Interviewer: A phenylalanine sits in a loop between helices at this site. What protein is it part of?

Designer: The target is a bacterial RsbT co-antagonist protein RsbRD N-terminal domain-containing protein, paired here with a 69-residue minibinder. All structures and binding effects are model predictions, so experiments could show otherwise.

Interviewer: The target sequence is: MINEKFVAILRNKKGEIVNLWLDDFKKTRTLRILEGIDENKWTRMMGEVMDGFDEVLTKDISKYRICLDFTQLGREVFKDNYAMHDIINAMSLLKKVIIEVVTTEGFFGTAFQLYQLQELNNKAILYFDRATYYAVLGYEESIKAEMEDKGVLGRLRKFLGSSDERKRHMDTCAVDIDPKQK

The starting binder is: GRDEERSRRLKKAAKKRLREAPEVIKESPKSNDPDAEPLAAVILNNIRTLSDLMDDDDFISVVAEVMAE

Co-folded model of the target and the binder:
């Protein structure tokens, strides 16, 4: 019930949160006036990030699923020629706006409600730290793949007619999360 | 505009949180969990979160206003 009130705020205010986030995100990029932003794509991505947070709050989704979603986000950001620090800024700003909106829209007149806000903040910290980490990993994997394709080995594979454009990608999420990694 | 309204709402929330903290302490249910974080720490963490959301001048202004009451 108590997480349900925060979840309800986030669902009802999803559009406002993403719009406030976009305003903040655009401010952090003012020094790069020659680079535009695909606002529709970025707002869609942030809406999906919020849907993932909703699932964490309501269903407690696996770390493996978070890894898959955010490595894919990182690959998309790389493909679209954004910087790695755009990922870091986007995640930090979305976390901030989520907590801001919950804080200003919610009611916290009891100790229990304050405890629940702190729990929400702790869950947001964990989710967005993981989101940042895996998106950066996905971005780095894309850099490595591009360097290999453009390097001597990539040119040699094309010359020899290799069909290995089919993925040799190690499943980063399986390796990173497998219990054997302890 | 929107930035001014955001700041106003956040200041209002922060003032309310600071004004209500003594009553929250006095009226809180007692915890039976010995591992539970102390209420004072929870309140301070919530106030710190508010200070992190606003710039220093706004937070100082909020504290000054509440302390003058």
């Amino acid at each position: 019930m108590i997480n349900e009130k925060f979840v309800a705020i986030l669902r009802n205010k999803k559009g406002e949160i993403v719009n406030l986030w976009l305003d903040d995100f655009k401010k952090t990029r003012t020094l790069r006036i020659l680079e535009g932003i695909d606002e529709n794509k970025w707002t869609r991505m942030m809406g999906e990030v919020m849907d993932g947070f909703d699932e964490v709050l309501t269903k407690d989704i696996s770390k493996y699923r978070i890894c898959l979603d955010f490595t894919q986000l990182g690959r998309e950001v790389f493909k679209d020629n954004y910087a790695m620090h755009d990922i870091i800024n986007a995640m930090s700003l979305l976390k901030k706006v989520i907590i801001e909106v919950v804080t200003t829209e919610g009611f916290f007149g009891t100790a229990f409600q304050l405890y629940q806000l702190q729990e929400l903040n702790n869950k947001a910290i964990l989710y967005f730290d993981r989101a940042t980490y895996y998106a950066v990993l996905g971005y780095e994997e894309s850099i490595k793949a591009e360097m290999e394709d453009k390097g001597v080995l990539g040119r040699l594979r094309k010359f020899l007619g290799s069909s290995d454009e089919r993925k040799r990608h190690m499943d980063t999420c399986a390796v990173d999360i497998d219990p054997k990694q302890k | 505009g929107r930035d001014e309204e955001r700041s106003r709402r956040l200041k209002k929330a922060a003032k309310k949180r600071l004004r209500e903290a003594p009553e929250v302490i006095k009226e809180s249910p007692k915890s039976n969990d010995p591992d539970a974080e102390p209420l004072a720490a929870v309140i301070l963490n919530n106030i710190r979160t508010l200070s992190d959301l606003m710039d220093d001048d706004d937070f100082i202004s909020v504290v000054a206003e509440v302390m003058a009451e």

How do they meet?

Designer: The binder's first helix runs from a charged target patch, including D24 and E100, to that phenylalanine, F108. After a loop, its second helix lies against the target's L114, Y115 and Q118. Each mutant is made from the best design so far, and only improvements carry forward.

Interviewer: Is binding lost with P38R?

Designer: Yes, predicted binding declines sharply. P38, in the binder's loop, has no steady contact with the target, yet with arginine the complex cannot be modelled confidently. Proline restricts the backbone, so it may help shape the approach to the second helix.

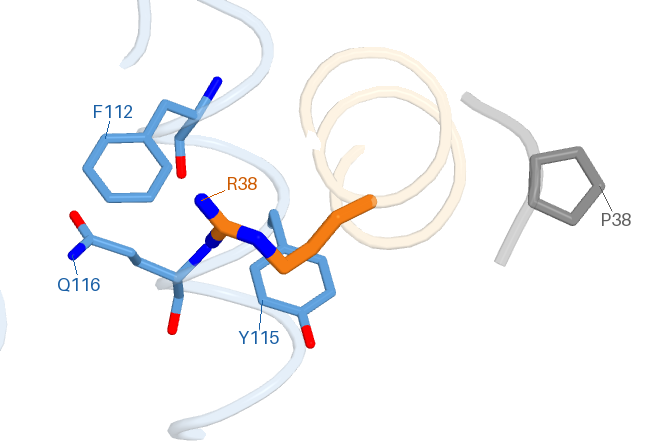
P38R laid onto the earlier design's pose, with the old side chain gray, the new one orange, and target residues F112, Y115 and Q116 blue. Dashes in these pictures mark polar contacts in a single prediction; a bond that most other predictions lack is treated as absent in the text.

Interviewer: Does binding survive R6V intact?

Designer: No, it is predicted to weaken greatly. R6, in the binder's first helix, rests against the target's L20 and E100 and forms salt bridges with D24 and E100. With valine, no reliable binding arrangement emerges, plausibly because it has neither the reach nor the positive charge to engage those acids.

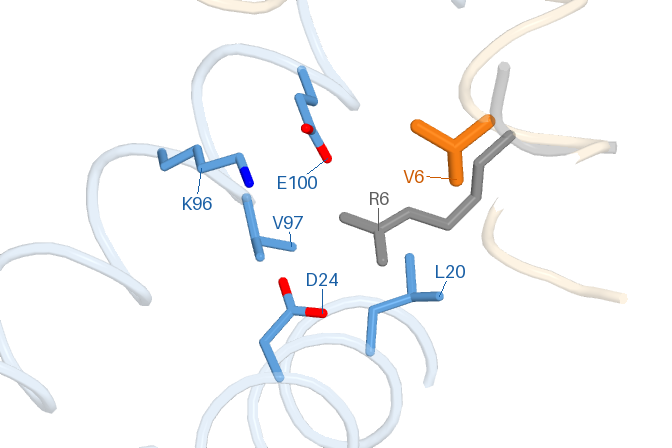
R6V with target residues L20, D24, K96, V97 and E100.

Interviewer: How does K16L compare with the best design so far?

Designer: It probably matches it in predicted binding. K16, in the first helix, only grazes the target's F107, and leucine finds no lasting contact, so there seems little to lose or gain.

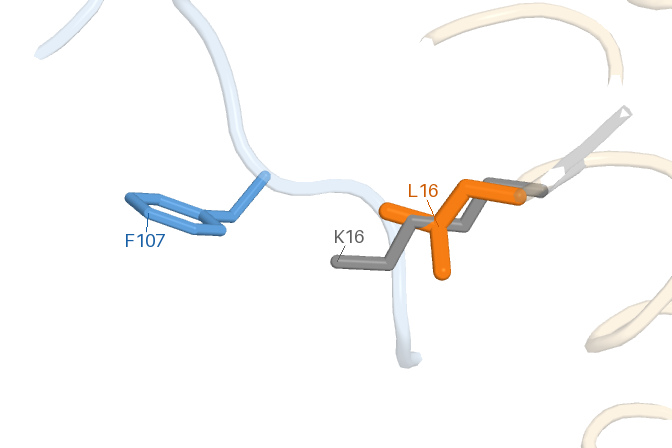
K16L beside the target's F107.

Interviewer: Does P29I weaken or strengthen the binder's grip?

Designer: It greatly weakens the predicted grip. This loop proline has no consistent target contact, but the isoleucine mutant cannot be placed with confidence. Contacts don't explain that; the loop may need proline to set the angle between the helices.

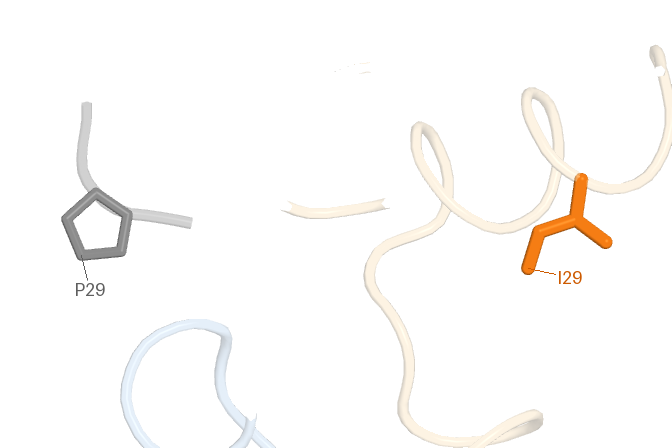
P29I laid onto the earlier design's pose, with no target residue close enough to draw.

Interviewer: Is binding lost with E20S?

Designer: No, predicted binding improves, and this mutant becomes the best design so far. Glutamate and serine both just brush the target's F108 and G109 from the first helix. Nearby, though, the binder's A13 now meets the target's T103, and its K16 settles against F107. Removing a longer, charged side chain may let the helix sit better against this hydrophobic loop.

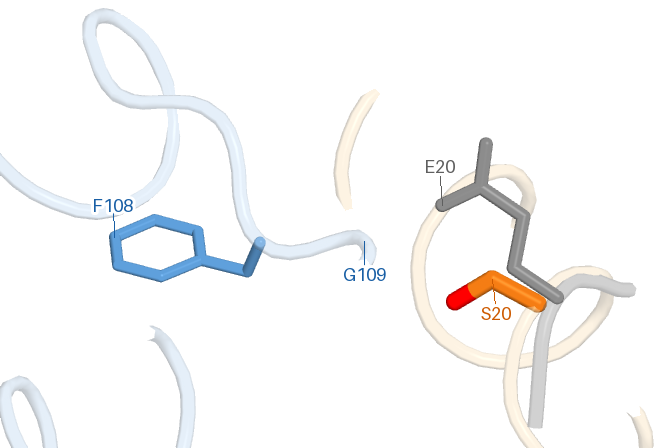
E20S with target residues F108 and G109.

Interviewer: With E20S in place, does binding survive P38S intact?

Designer: No, it weakens in the model. The loop proline lightly touches the target's Y115 in this design, and serine loses that touch. The binder's E37 also loses its hydrogen bonds to Y115 and Q118, and its N45 stops packing against Q118. With both arginine and serine faring worse, proline's backbone constraint is probably what matters.

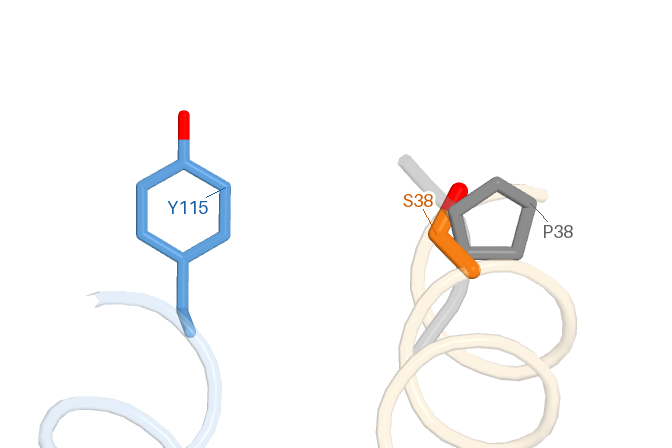
P38S beside the target's Y115.

Interviewer: How does E27D measure up against the best design so far?

Designer: Predicted binding is probably on a par. E27, in the first helix, hydrogen-bonds to the backbone of the target's A111, while the shorter aspartate makes no steady contact. That bond appears dispensable.

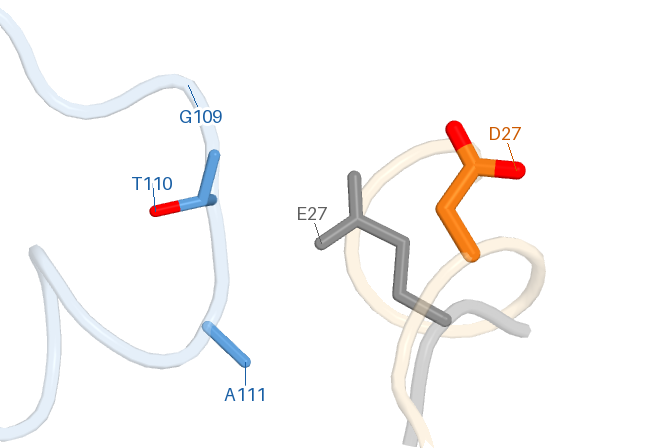
E27D with target residues G109, T110 and A111.

Interviewer: Does D52E loosen or tighten the grip?

Designer: Neither, the computed grip is essentially unchanged. Either acid at this second-helix position only skims the target's K96, so the extra length adds no firm interaction.

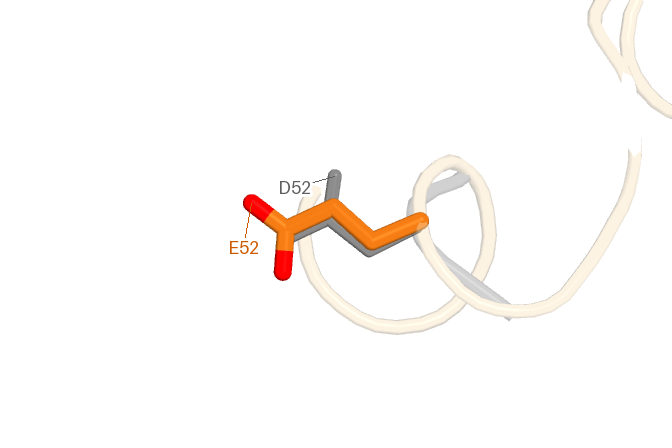
D52E in close-up, with no target residue close enough to draw.

Interviewer: Does L39Q cost any binding?

Designer: Yes, predicted binding declines. L39, at the start of the second helix, lies against the target's A111 and makes a backbone hydrogen bond to Y115. Glutamine keeps the A111 contact but not the bond. Packing is also lost between the binder's K16 and the target's F107, and between the binder's V42 and the target's Q118. A polar amide may seat this helix less well than leucine does.

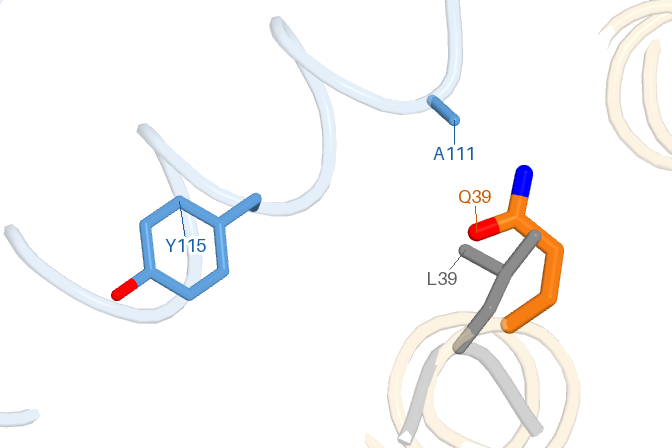
L39Q with target residues A111 and Y115.

Interviewer: Does binding come through R6A intact?

Designer: No, it is expected to weaken severely. Alanine cannot reproduce arginine's salt bridges to the target's D24 and E100 or its long surface against L20, and the binder's placement becomes uncertain. As with valine, a short, neutral side chain seems inadequate here.

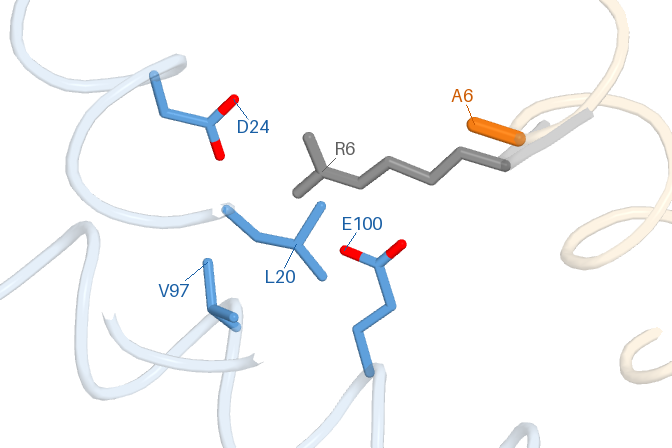
R6A laid onto the earlier design's pose, with target residues L20, D24, V97 and E100.

Interviewer: Evaluate R17L against the best design so far.

Designer: It probably outperforms it, by a wide predicted margin, so R17L is carried forward with E20S. Both arginine and leucine press against the target's F108 from the first helix, but leucine may suit the aromatic ring better by covering it without bringing a charge into a hydrophobic patch.

That is an inference, since the other changes are mixed. The binder's R2 gains packing against the target's L20, while its R6 comes near the like-charged K27 and K96. The binder's A13 and K16 lose their contacts with T103 and F107, and its L39 loses the backbone bond to Y115.

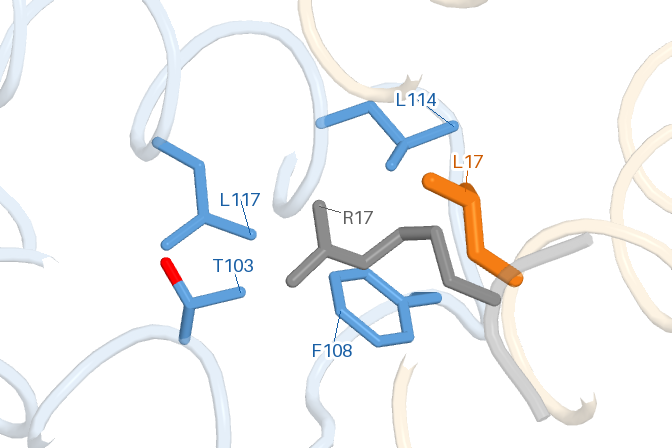
R17L with target residues T103, F108, L114 and L117.

Interviewer: On top of R17L/E20S, does T49V weaken or strengthen the grip?

Designer: Neither, the modelled grip is about the same. T49, in the second helix, just reaches the target's I99 and N121. The similarly sized valine brushes those and T103, which suggests that threonine's hydroxyl contributes little.

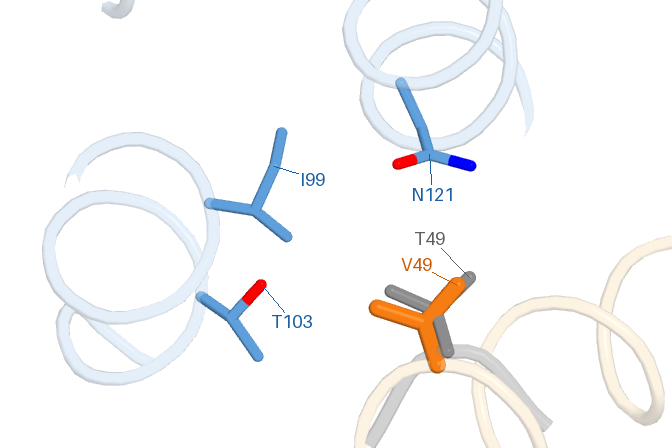
T49V with target residues I99, T103 and N121.

Interviewer: Is binding lost with R2H?

Designer: No, it is predicted to be preserved. R2, at the start of the first helix, leans on the target's L20 and forms a salt bridge with D23. Histidine holds neither contact. Interactions at an exposed helix tip may be worth little, because water competes for the charges.

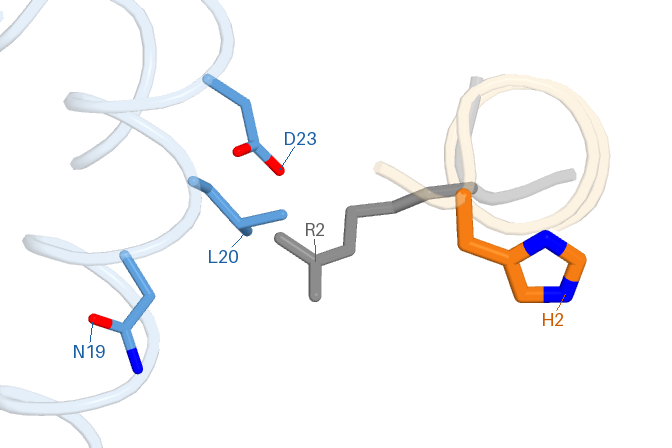
R2H with target residues N19, L20 and D23.

Interviewer: Does binding survive N46L intact?

Designer: Yes, intact in the prediction, though no better. N46, in the second helix, sits against the target's L114 and hydrogen-bonds to its backbone. Leucine gives up the bond but contacts both L114 and L117, and the binder's L39 gains packing against L114 and Y115. Meanwhile, the binder's S20 and N45 lose packing against F108 and Q118, and its R6 is no longer close to K96. The gains and losses may cancel.

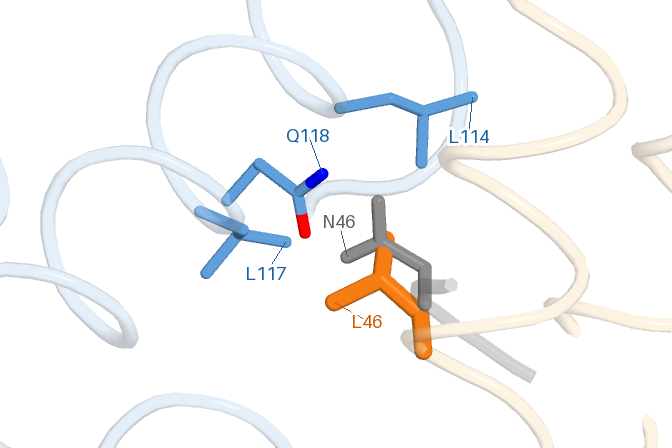
N46L with target residues L114, L117 and Q118.

Interviewer: How does D3L fare against the best design so far?

Designer: It probably matches it in computed binding. D3, early in the first helix, forms a salt bridge with the target's K27, which leucine merely grazes. This peripheral charge pair also looks optional.

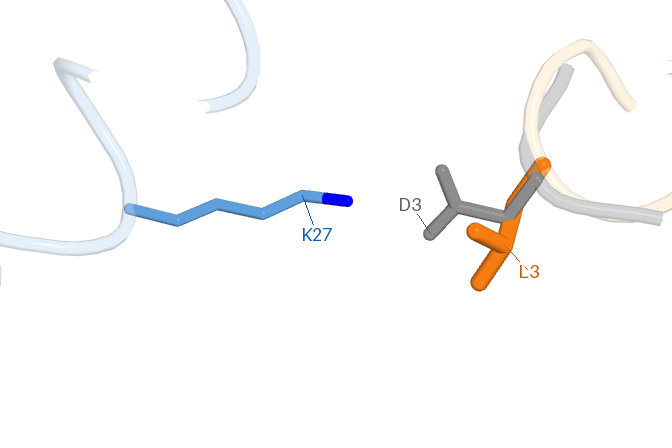
D3L beside the target's K27.

Interviewer: Does S28L weaken or strengthen the hold on the target?

Designer: It weakens the predicted hold greatly. S28, in the binder's loop, makes slight contact with the target's A111, and leucine has no stable contact. The binder's L17 gains packing against L114 and its R6 moves away from K96, but its S20 and V24 lose packing against F108 and G109. The bulkier side chain may distort the loop and shift the first helix.

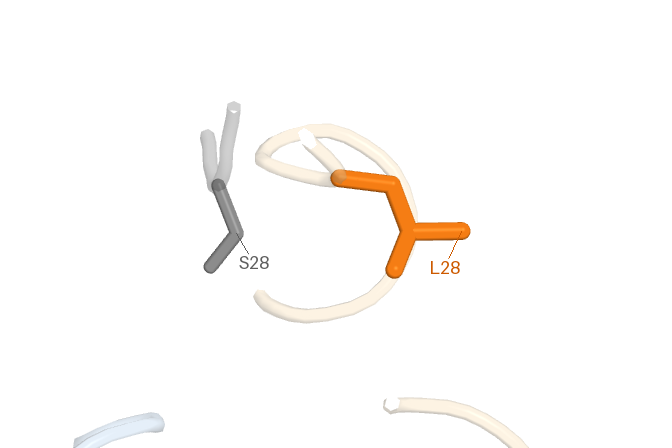
S28L with the old binder laid onto the new pose and no target residue close enough to draw.

Interviewer: Is any binding lost with R9M?

Designer: No, modelled binding is preserved. R9, in the first helix, forms a salt bridge with the target's E16 and lies against T104. Methionine keeps only the T104 contact, so a long side chain may be enough without the charge.

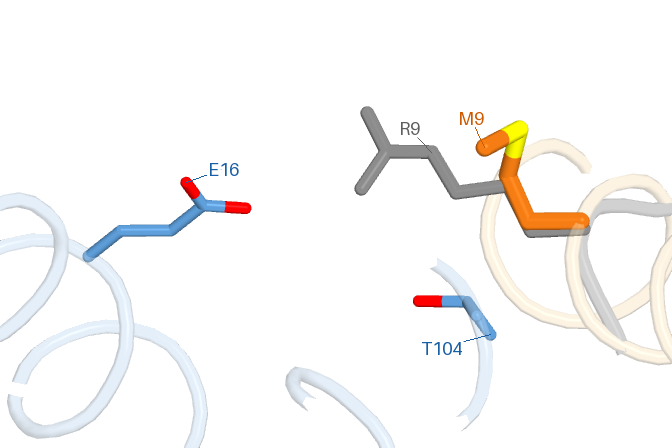
R9M with target residues E16 and T104.

Interviewer: Which design comes out best overall?

Designer: R17L/E20S, which is predicted to bind far better than the starting design and has a confidently modelled interface. Its sequence is: GRDEERSRRLKKAAKKLLRSAPEVIKESPKSNDPDAEPLAAVILNNIRTLSDLMDDDDFISVVAEVMAE

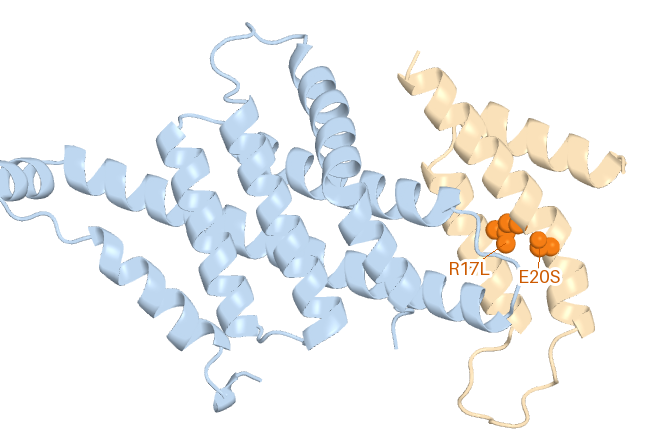
The whole final complex, with the target pale blue, the binder pale orange and the R17L/E20S side chains as orange spheres.

Interviewer: What does this target want from a binder?

Designer: Around the target's F108, the predictions favor a hydrophobic leucine at binder position 17 and a small, neutral serine at 20 over the original charged residues. At the target's D24 and E100, they favor a long, positive arginine at binder position 6. The salt bridges from binder positions 2, 3 and 9 each appear expendable, at least singly.

On the second helix, they favor leucine over polar glutamine at 39, against the target's A111. The binder's V24, V42, I43, L50 and L53 supply further hydrophobic contact, and its E37 and N45 hydrogen-bond to the target's Q118, though no swap tests those positions.

The predictions also favor keeping the binder's S28, P29 and P38, which hardly touch the target but may hold the helices in place. They argue against adding bulk at 28, replacing either of those prolines, or trading R6 for a short, neutral side chain.